The target is Cx9C motif-containing protein 4, a mitochondrial protein from Ophiocordyceps australis. Its site combined a helical surface, including Ile23, Gln24, Leu27, Glu34, Val41, Tyr45 and Lys73, with loops bearing Pro14 and the stretch from Pro62 to Met66.

Target sequence: MTKDSPRSDVDAQPPCHPRACAIQNCLVSNNYNEAKCQAAVRALYDCCDAFYERYGNDASTPSCPMASLLQLKMRQLNKQN

Starting nanobody: QVQLVESGGGVVQTGDSLMLSCTVSGHGFSYYNVGWFRQTPRKQREFVAAINHDGKITIYGNSVKGRFTVSRDNAKNMVYLRMNSLKPEDTAVYFCAVIWLFFSPSDILDRVNYWGQGTQVTVSS

A model of the two together, with the target as the first chain:
Amino acid sequence: MTKDSPRSDVDAQPPCHPRACAIQNCLVSNNYNEAKCQAAVRALYDCCDAFYERYGNDASTPSCPMASLLQLKMRQLNKQN
Amino acid sequence: QVQLVESGGGVVQTGDSLMLSCTVSGHGFSYYNVGWFRQTPRKQREFVAAINHDGKITIYGNSVKGRFTVSRDNAKNMVYLRMNSLKPEDTAVYFCAVIWLFFSPSDILDRVNYWGQGTQVTVSS
């Protein structure tokens, strides 16, 4: 069951790659309308958060923003907190 | 860490063509979206061109559209920028960059994860 969650894609090669692909596919399918793809973006950020929890903020994967930028982007998604 | 190395810069004449190369080290090159940017003496980096991870989508800045072509060779871990009909205003340091979220040129600088060191292109009049 955990293998199907966005956070389980930390185990992918490279880490979180399926979540990045999902965003690009969504954007292509929706004429680059970012608003229609927010769920896919959230799923990537969830995976990237798990990636940094496991490997530390100095780690990297091509599919994730750097850890400091990730935190900013996650706050932006939750701006009504 | 991901490292990007640009090469192929140099001094050319107005009207010449030049091809820049970008090698992306580390794991899984075929998963990276890559962009080209340039920085002129005005010191603001300008978007030039980008290509998505499988090469099927390209986007171009307005100042280079029709003259520049971005391409990639995933077997060689290379991204290329072919610059035709070069003008003195194309003189700049050119950077390749990994872009973690690919599309629209607006705000594309906010989507750069890793920058290369840059290569100088000088176009003599």
């Amino acid at each position: 069951m955990t293998k199907d969650s966005p956070r389980s894609d930390v185990d992918a090669q490279p880490p979180c790659h399926p979540r990045a692909c999902a965003i690009q596919n969504c954007l292509v399918s929706n004429n680059y309308n970012e608003a229609k793809c927010q769920a896919a973006v959230r799923a990537l950020y969830d995976c990237c958060d798990a990636f940094y929890e496991r490997y530390g903020n100095d780690a990297s994967t091509p599919s994730c923003p750097m850890a400091s930028l990730l935190q900013l982007k996650m706050r932006q998604l939750n701006k009504q907190n | 860490q991901v490292q990007l190395v640009e090469s192929g810069g140099g001094v050319v004449q107005t009207g010449d063509s030049l091809m820049l190369s970008c090698t992306v080290s580390g794991h899984g090159f075929s998963y990276y979206n890559v962009g080209w940017f340039r920085q002129t003496p005005r010191k603001q980096r300008e978007f030039v061109a980008a290509i998505n991870h499988d090469g099927k989508i390209t986007i171009y800045g307005n100042s280079v559209k029709g003259r520049f072509t971005v391409s990639r060779d995933n077997a060689k871990n290379m991204v290329y920028l072919r610059m035709n009909s070069l003008k003195p205003e194309d003189t700049a340091v050119y950077f390749c960059a990994v872009i973690w979220l690919f599309f629209s040129p607006s705000d594309i600088l906010d989507r750069v994860n890793y920058w290369g060191q840059g290569t100088q292109v000088t176009v003599s009049s």

Residues are numbered sequentially along each chain, not by an antibody scheme. All structures and binding effects were computed, not measured.

At the start, the binder's CDR3 made most of the contacts. Its Trp100 lay against the target's Leu44, Tyr45, Cys64, Pro65 and Lys73, and its Leu101 against Ile23. From CDR1, Tyr31 rested on the target's Pro14 and His17.

## Trial 1

Mutating the binder's Tyr32 to Asp, Phe103 to Arg, Arg111 to Asn and Tyr114 to Trp left computed binding about level. The salt bridge to the target's Glu34 passed from position 111 to Arg103. Asp32 kept little hold on the target's Pro62, while Trp114 settled against Ser60, so gains and losses may have cancelled.

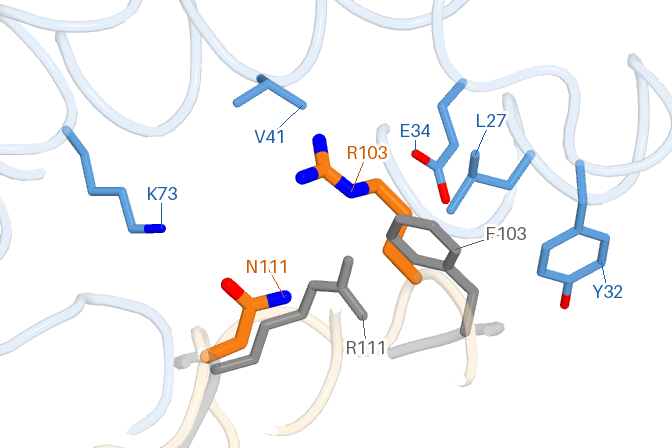
Phe103 to Arg and Arg111 to Asn near the target's Leu27, Glu34 and Lys73, with old side chains gray, new ones orange and target residues blue. The close-ups each come from a single predicted structure, whose polar contacts are dashed; a bond that most other predictions lack is treated as absent in the text.

## Trial 2

His27 to Asp, Tyr31 to Asn, Phe102 to Ser and Asn113 to Tyr came out behind in the prediction. The variant could not be placed reliably. Asn113 had hydrogen-bonded to the target backbone at Cys64 and Met66, and losing that amide or the Tyr31 ring could have been responsible.

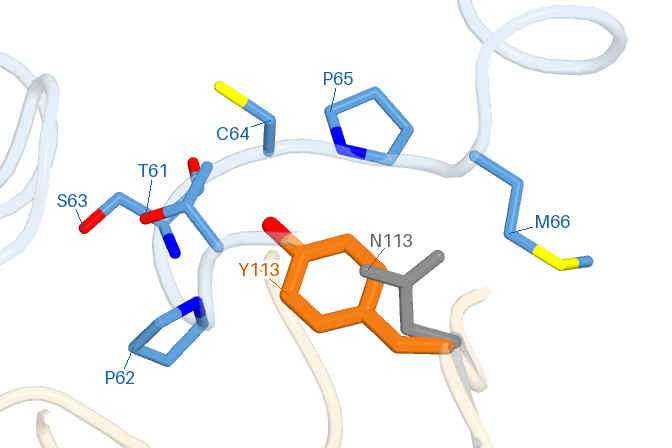
Asn113 to Tyr, overlaid on the earlier pose, beside the target's Cys64, Pro65 and Met66.

## Trial 3

With His27 to Leu, Tyr31 to His, Phe102 to Lys and Asn113 to Ile, computed binding went down. The pose was again uncertain. Isoleucine cannot reproduce the side-chain hydrogen bonds of Asn113, though the four mutations could not be separated.

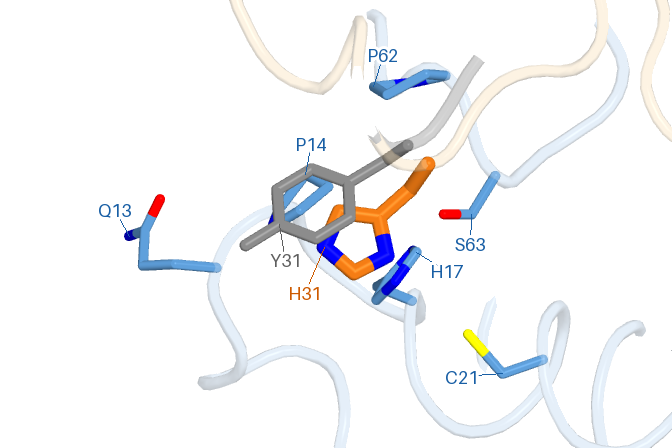
Tyr31 to His, overlaid on the earlier pose, near the target's Pro14, His17 and Pro62.

## Trial 4

Phe102 to Leu made no real difference to the prediction. The ring had only grazed the target's Gln24 and Leu27, and leucine found no lasting contact. The binder's Arg111 also lost its salt bridge to Glu34, at no evident cost.

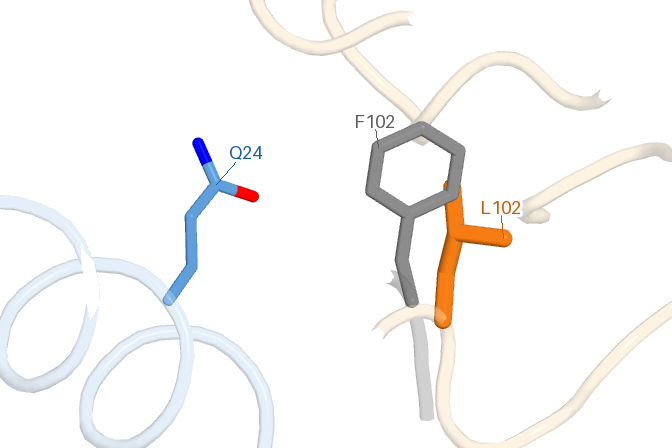
Phe102 to Leu beside the target's Gln24.

## Trial 5

Computed binding held steady with Phe102 to Thr. Threonine just brushed the target's Gln24, and the binder's Trp100 slipped off Leu44. Since a small polar residue served about as well, the ring at 102 probably contributed little.

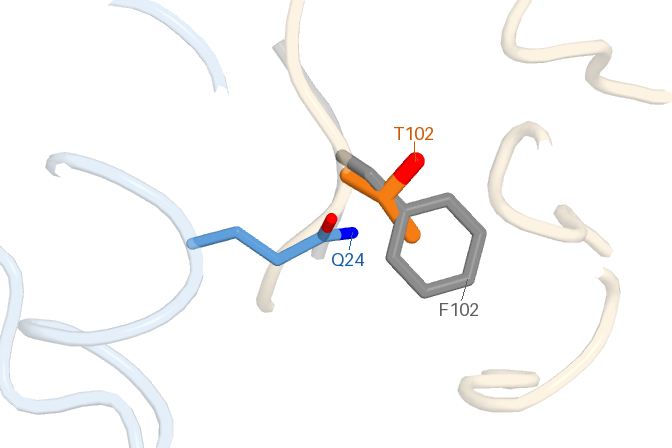
Phe102 to Thr next to the target's Gln24.

## Trial 6

Asp110 to Glu with Tyr114 to Leu finished roughly even in the prediction. Both positions gave up marginal contacts, 110 with the target's Leu69 and Lys73, and 114 with Ser60 and Met66. The binder's His53 picked up His17 while Trp100 left Leu44. The starting design remained the incumbent.

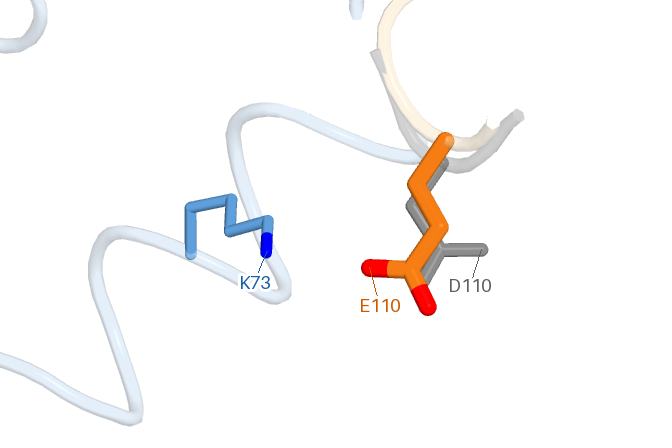
Asp110 to Glu near the target's Lys73.

## Trial 7

Leu101 to Tyr with Phe103 to Ala came out far ahead in the prediction and became the incumbent. Leucine had reached only the target's Ile23. Tyrosine also covered Leu27 and Val41, and both lay against and hydrogen-bonded to Glu34. A ring tipped with a hydroxyl suits such a hydrophobic patch with an acid at its edge.

Phe103 had rested on the target's Leu27, Tyr32 and Glu34, so trimming it may have made room, although neither mutation was tested alone. The binder's Trp100 traded Leu44 for a hydrogen bond to Tyr45, and its Tyr114 gained Met66.

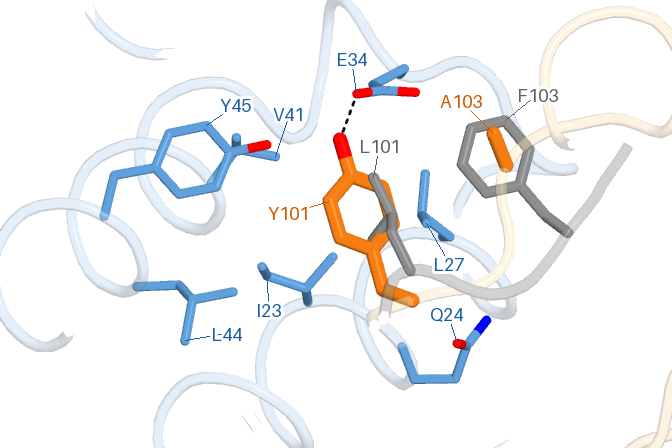
Leu101 to Tyr and Phe103 to Ala among the target's Ile23, Leu27, Glu34 and Val41.

## Trial 8

On the binder, Tyr32 to Val, Tyr101 to Lys, Phe102 to Tyr and Arg111 to Met sent computed binding sharply down. No dependable pose emerged. A charged lysine seemed a poor substitute on the hydrophobic patch, and methionine could not keep Arg111's salt bridge to the target's Glu34.

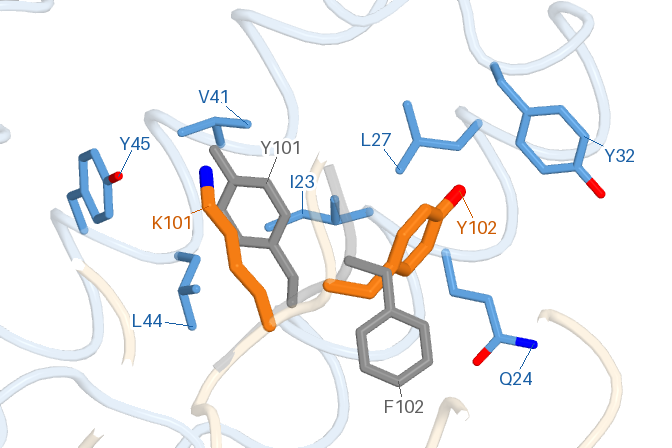
Tyr101 to Lys and Phe102 to Tyr near the target's Ile23, Gln24 and Leu27.

## Trial 9

Changing the binder's Tyr32 to His, Tyr101 to Arg, Ala103 to Ile and Tyr114 to Leu put it behind in the prediction. The pose shifted. Arg101 lay on the target's Leu44 and made a backbone hydrogen bond with Pro62, while Ile103 met Gln24. These apparently failed to offset losing Tyr101's contacts, Tyr114's contact with Met66 and Trp100's bond to Tyr45.

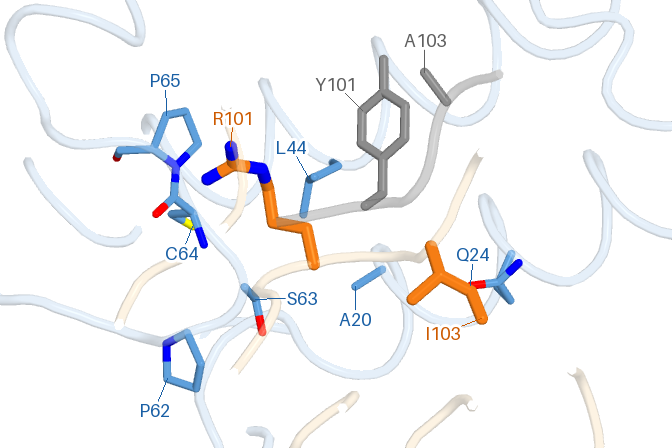
Tyr101 to Arg and Ala103 to Ile with the target's Gln24, Leu44 and Pro62.

## Trial 10

Trp100 to Phe, Tyr101 to Val, Ala103 to Val and Asp110 to Glu fell far behind in the prediction. The complex was too uncertain to read contacts from. Valine, short and without a hydroxyl, was a plausible culprit at 101, as it could hardly stretch from the target's Ile23 to Glu34.

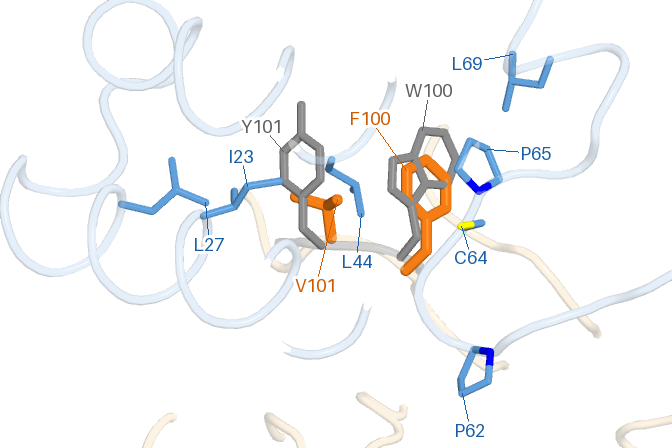
Trp100 to Phe and Tyr101 to Val near the target's Ile23, Leu27 and Pro65.

## Trial 11

With Gly28 to Phe, Trp100 to Phe, Phe102 to Leu and Asp110 to Glu, computed binding went up, and all four were carried forward. Glycine had scarcely reached the target's Pro62, whereas Phe28 lay against both Pro14 and Pro62, and aromatic faces pair well with proline rings. The binder's Ile59 also gained the target's Tyr32.

Phe100 stayed on the target's Tyr45, Pro65 and Lys73 but lost Leu69 and the hydrogen bond. Leu102 preserved the incumbent's packing and backbone bond at Gln24, and Glu110 its salt bridge and backbone bond to Lys73. Position 28 was thus a likely, but unisolated, source of the gain.

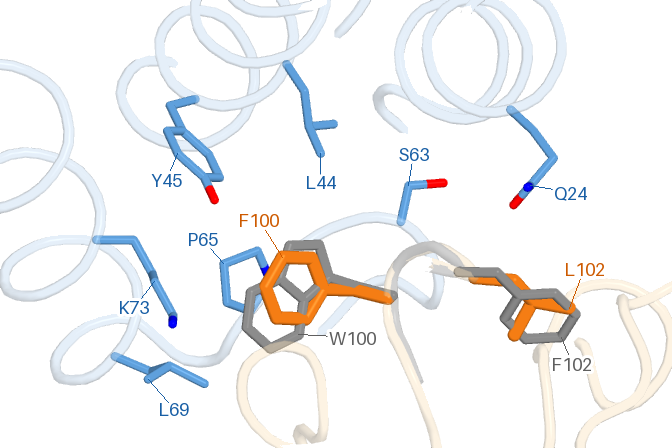
Trp100 to Phe and Phe102 to Leu beside the target's Gln24, Tyr45, Pro65 and Lys73.

## Trial 12

Val34 to Met with Tyr101 to Ile lowered computed binding steeply. The binder's position 34 stayed off the interface. Ile101 touched the target's Ile23 and Val41 but gave up Leu27 and Glu34. Its neighbours suffered too, Phe100 leaving Tyr45 and Leu102 losing its bond to Gln24.

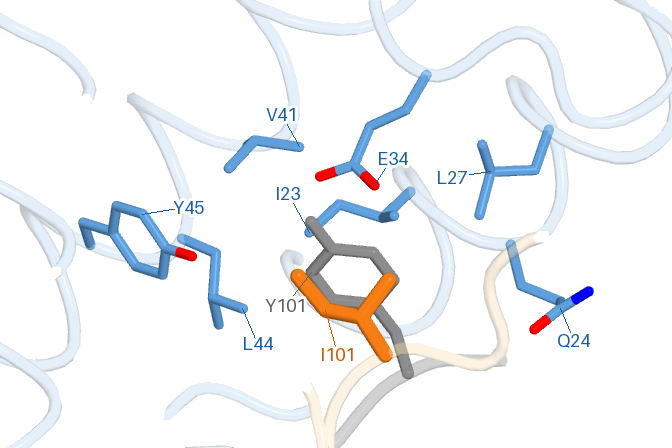
Tyr101 to Ile among the target's Ile23, Leu27, Glu34 and Val41.

## Trial 13

Tyr101 to Ile alone came out far behind in the prediction. Isoleucine retained only the target's Ile23, and the binder's Phe100 again left Tyr45. This isolated position 101: hydrophobicity was evidently insufficient without the tyrosine's reach, its hydroxyl, or both.

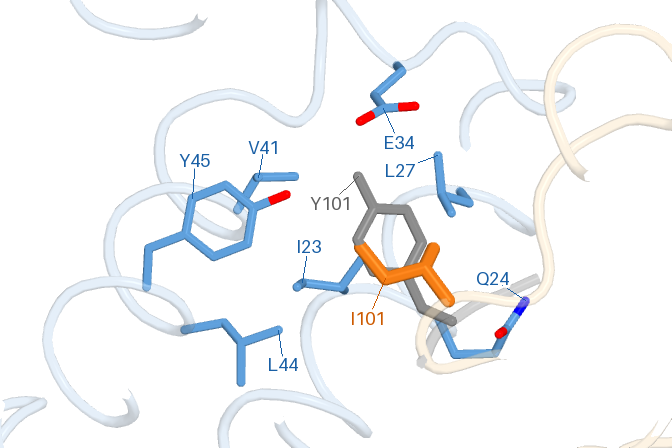
Tyr101 to Ile with the target's Ile23, Glu34 and Tyr45.

## Trial 14

Computed binding dropped with Phe28 to Glu, Tyr101 to Ala, Leu102 to Ile and Arg111 to Glu. The first three made only glancing contacts, and the salt bridges to the target's Glu34 and Lys73 disappeared. The binder's Asn33 and Asn52 found hydrogen bonds to Gln24, which may have cushioned the fall.

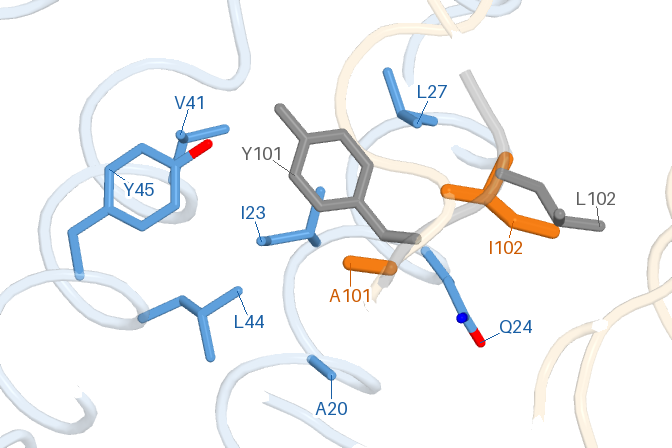
Tyr101 to Ala and Leu102 to Ile near the target's Ala20, Gln24 and Leu44.

## Trial 15

The binder's Tyr32 to Phe, Leu102 to Asp, Val112 to Tyr and Asn113 to Tyr together came out far behind in the prediction. Like the earlier variants lacking Asn113, this one had no trustworthy pose. That suggested its bonds to the target backbone mattered, though it was never mutated alone.

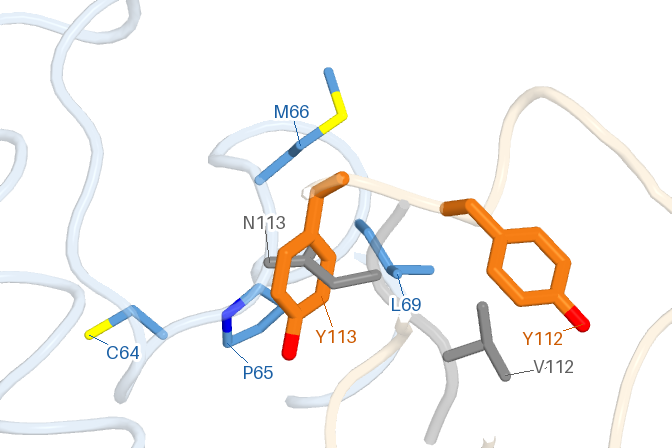
Val112 to Tyr and Asn113 to Tyr by the target's Cys64, Met66 and Leu69.

## Trial 16

Tyr114 to Leu brought computed binding down. Both side chains lay against the target's Met66, so the contacts did not explain the loss. The mutation had seemed harmless in trial 6, where the tyrosine was hardly engaged.

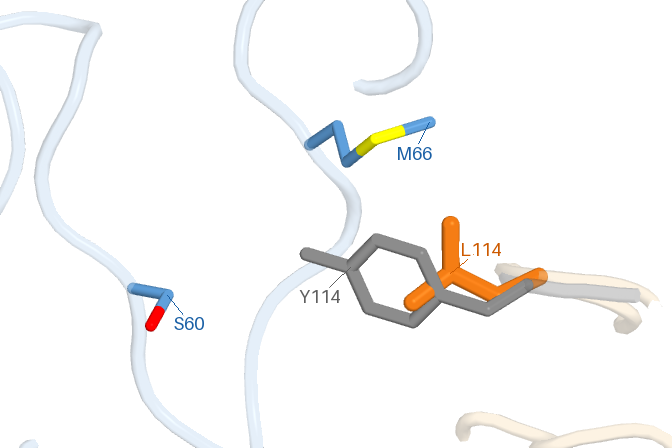
Tyr114 to Leu beside the target's Ser60 and Met66.

## Trial 17

Phe28 to Trp came out ahead in the prediction and gave a new incumbent. Tryptophan kept the target's Pro14 and Pro62 and extended to Gln13. Its broader ring probably covered more of the surface where these loops met.

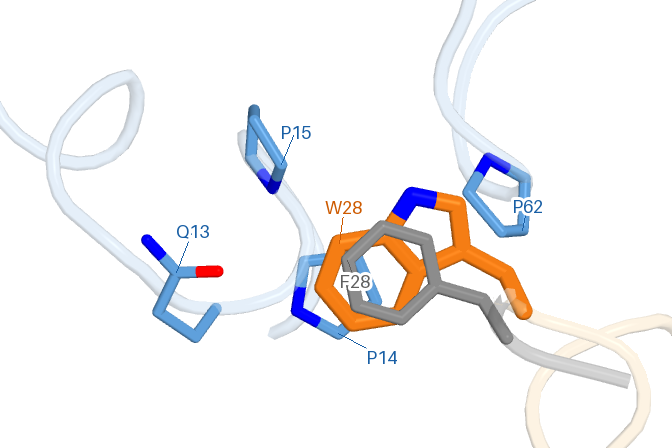
Phe28 to Trp against the target's Gln13, Pro14 and Pro62.

## Trial 18

Tyr101 to Ile with Asp107 to Asn cut computed binding heavily. Asn107 replaced a like-charge approach to the target's Glu34 with a hydrogen bond, which looked favorable. But Ile101 held only Ile23 and Leu44, and the binder's Phe100 lost Lys73, presumably outweighing any benefit.

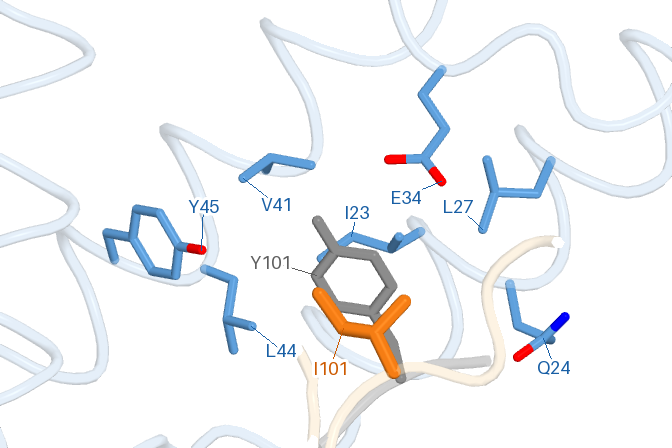
Tyr101 to Ile near the target's Ile23, Glu34 and Leu44.

## Trial 19

For Asp54 to Ser with Tyr101 to Ile, computed binding went far down. Neither residue at 54 engaged the target. Ile101 again missed Leu27, Glu34 and Val41, while the binder's Ile57 left Gln24 and Phe100 left Lys73. The missing tyrosine was the likeliest cause.

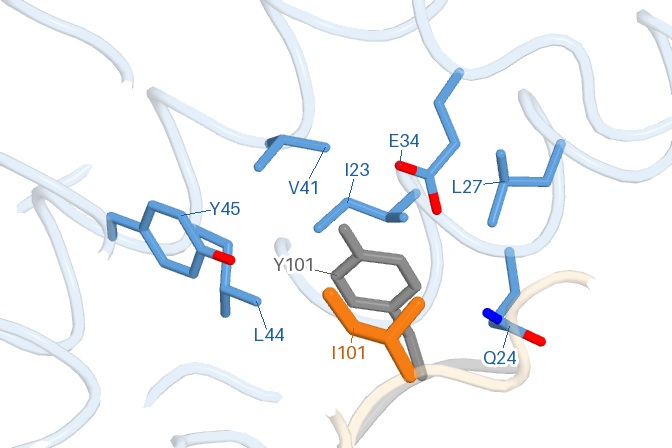
Tyr101 to Ile amid the target's Leu27, Val41 and Leu44.

## What the predictions favor

The best design came from trial 17 and finished far ahead of the start in the prediction, with a confidently modelled interface. It carried Gly28 to Trp, Trp100 to Phe, Leu101 to Tyr, Phe102 to Leu, Phe103 to Ala and Asp110 to Glu.

Final nanobody: QVQLVESGGGVVQTGDSLMLSCTVSGHWFSYYNVGWFRQTPRKQREFVAAINHDGKITIYGNSVKGRFTVSRDNAKNMVYLRMNSLKPEDTAVYFCAVIFYLASPSDILERVNYWGQGTQVTVSS

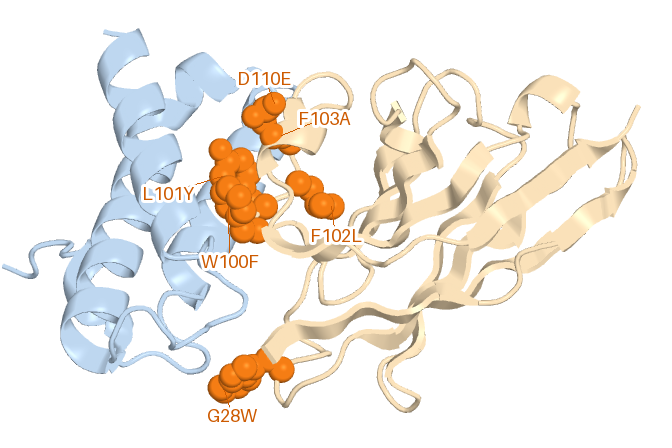
The whole final complex, with the target pale blue, the binder pale orange and side chains that differ from the start as orange spheres.

The predictions favored, above all, tyrosine at binder position 101, spanning the target's Ile23, Leu27 and Val41 and hydrogen-bonding to Glu34. They also favored a large aromatic at 28 over the target's prolines, tryptophan more than phenylalanine, and tyrosine over leucine at 114, against Met66.

Less directly supported were the binder's Tyr31 on Pro14 and His17, an aromatic at 100 on Tyr45 and Pro65, a small residue at 103, an acid at 110 facing Lys73, and Asn113 on the target backbone. Position 102 tolerated leucine or threonine in the starting design. The predictions argued most against aliphatic or charged replacements for Tyr101 and, more tentatively, against removing the amide at 113.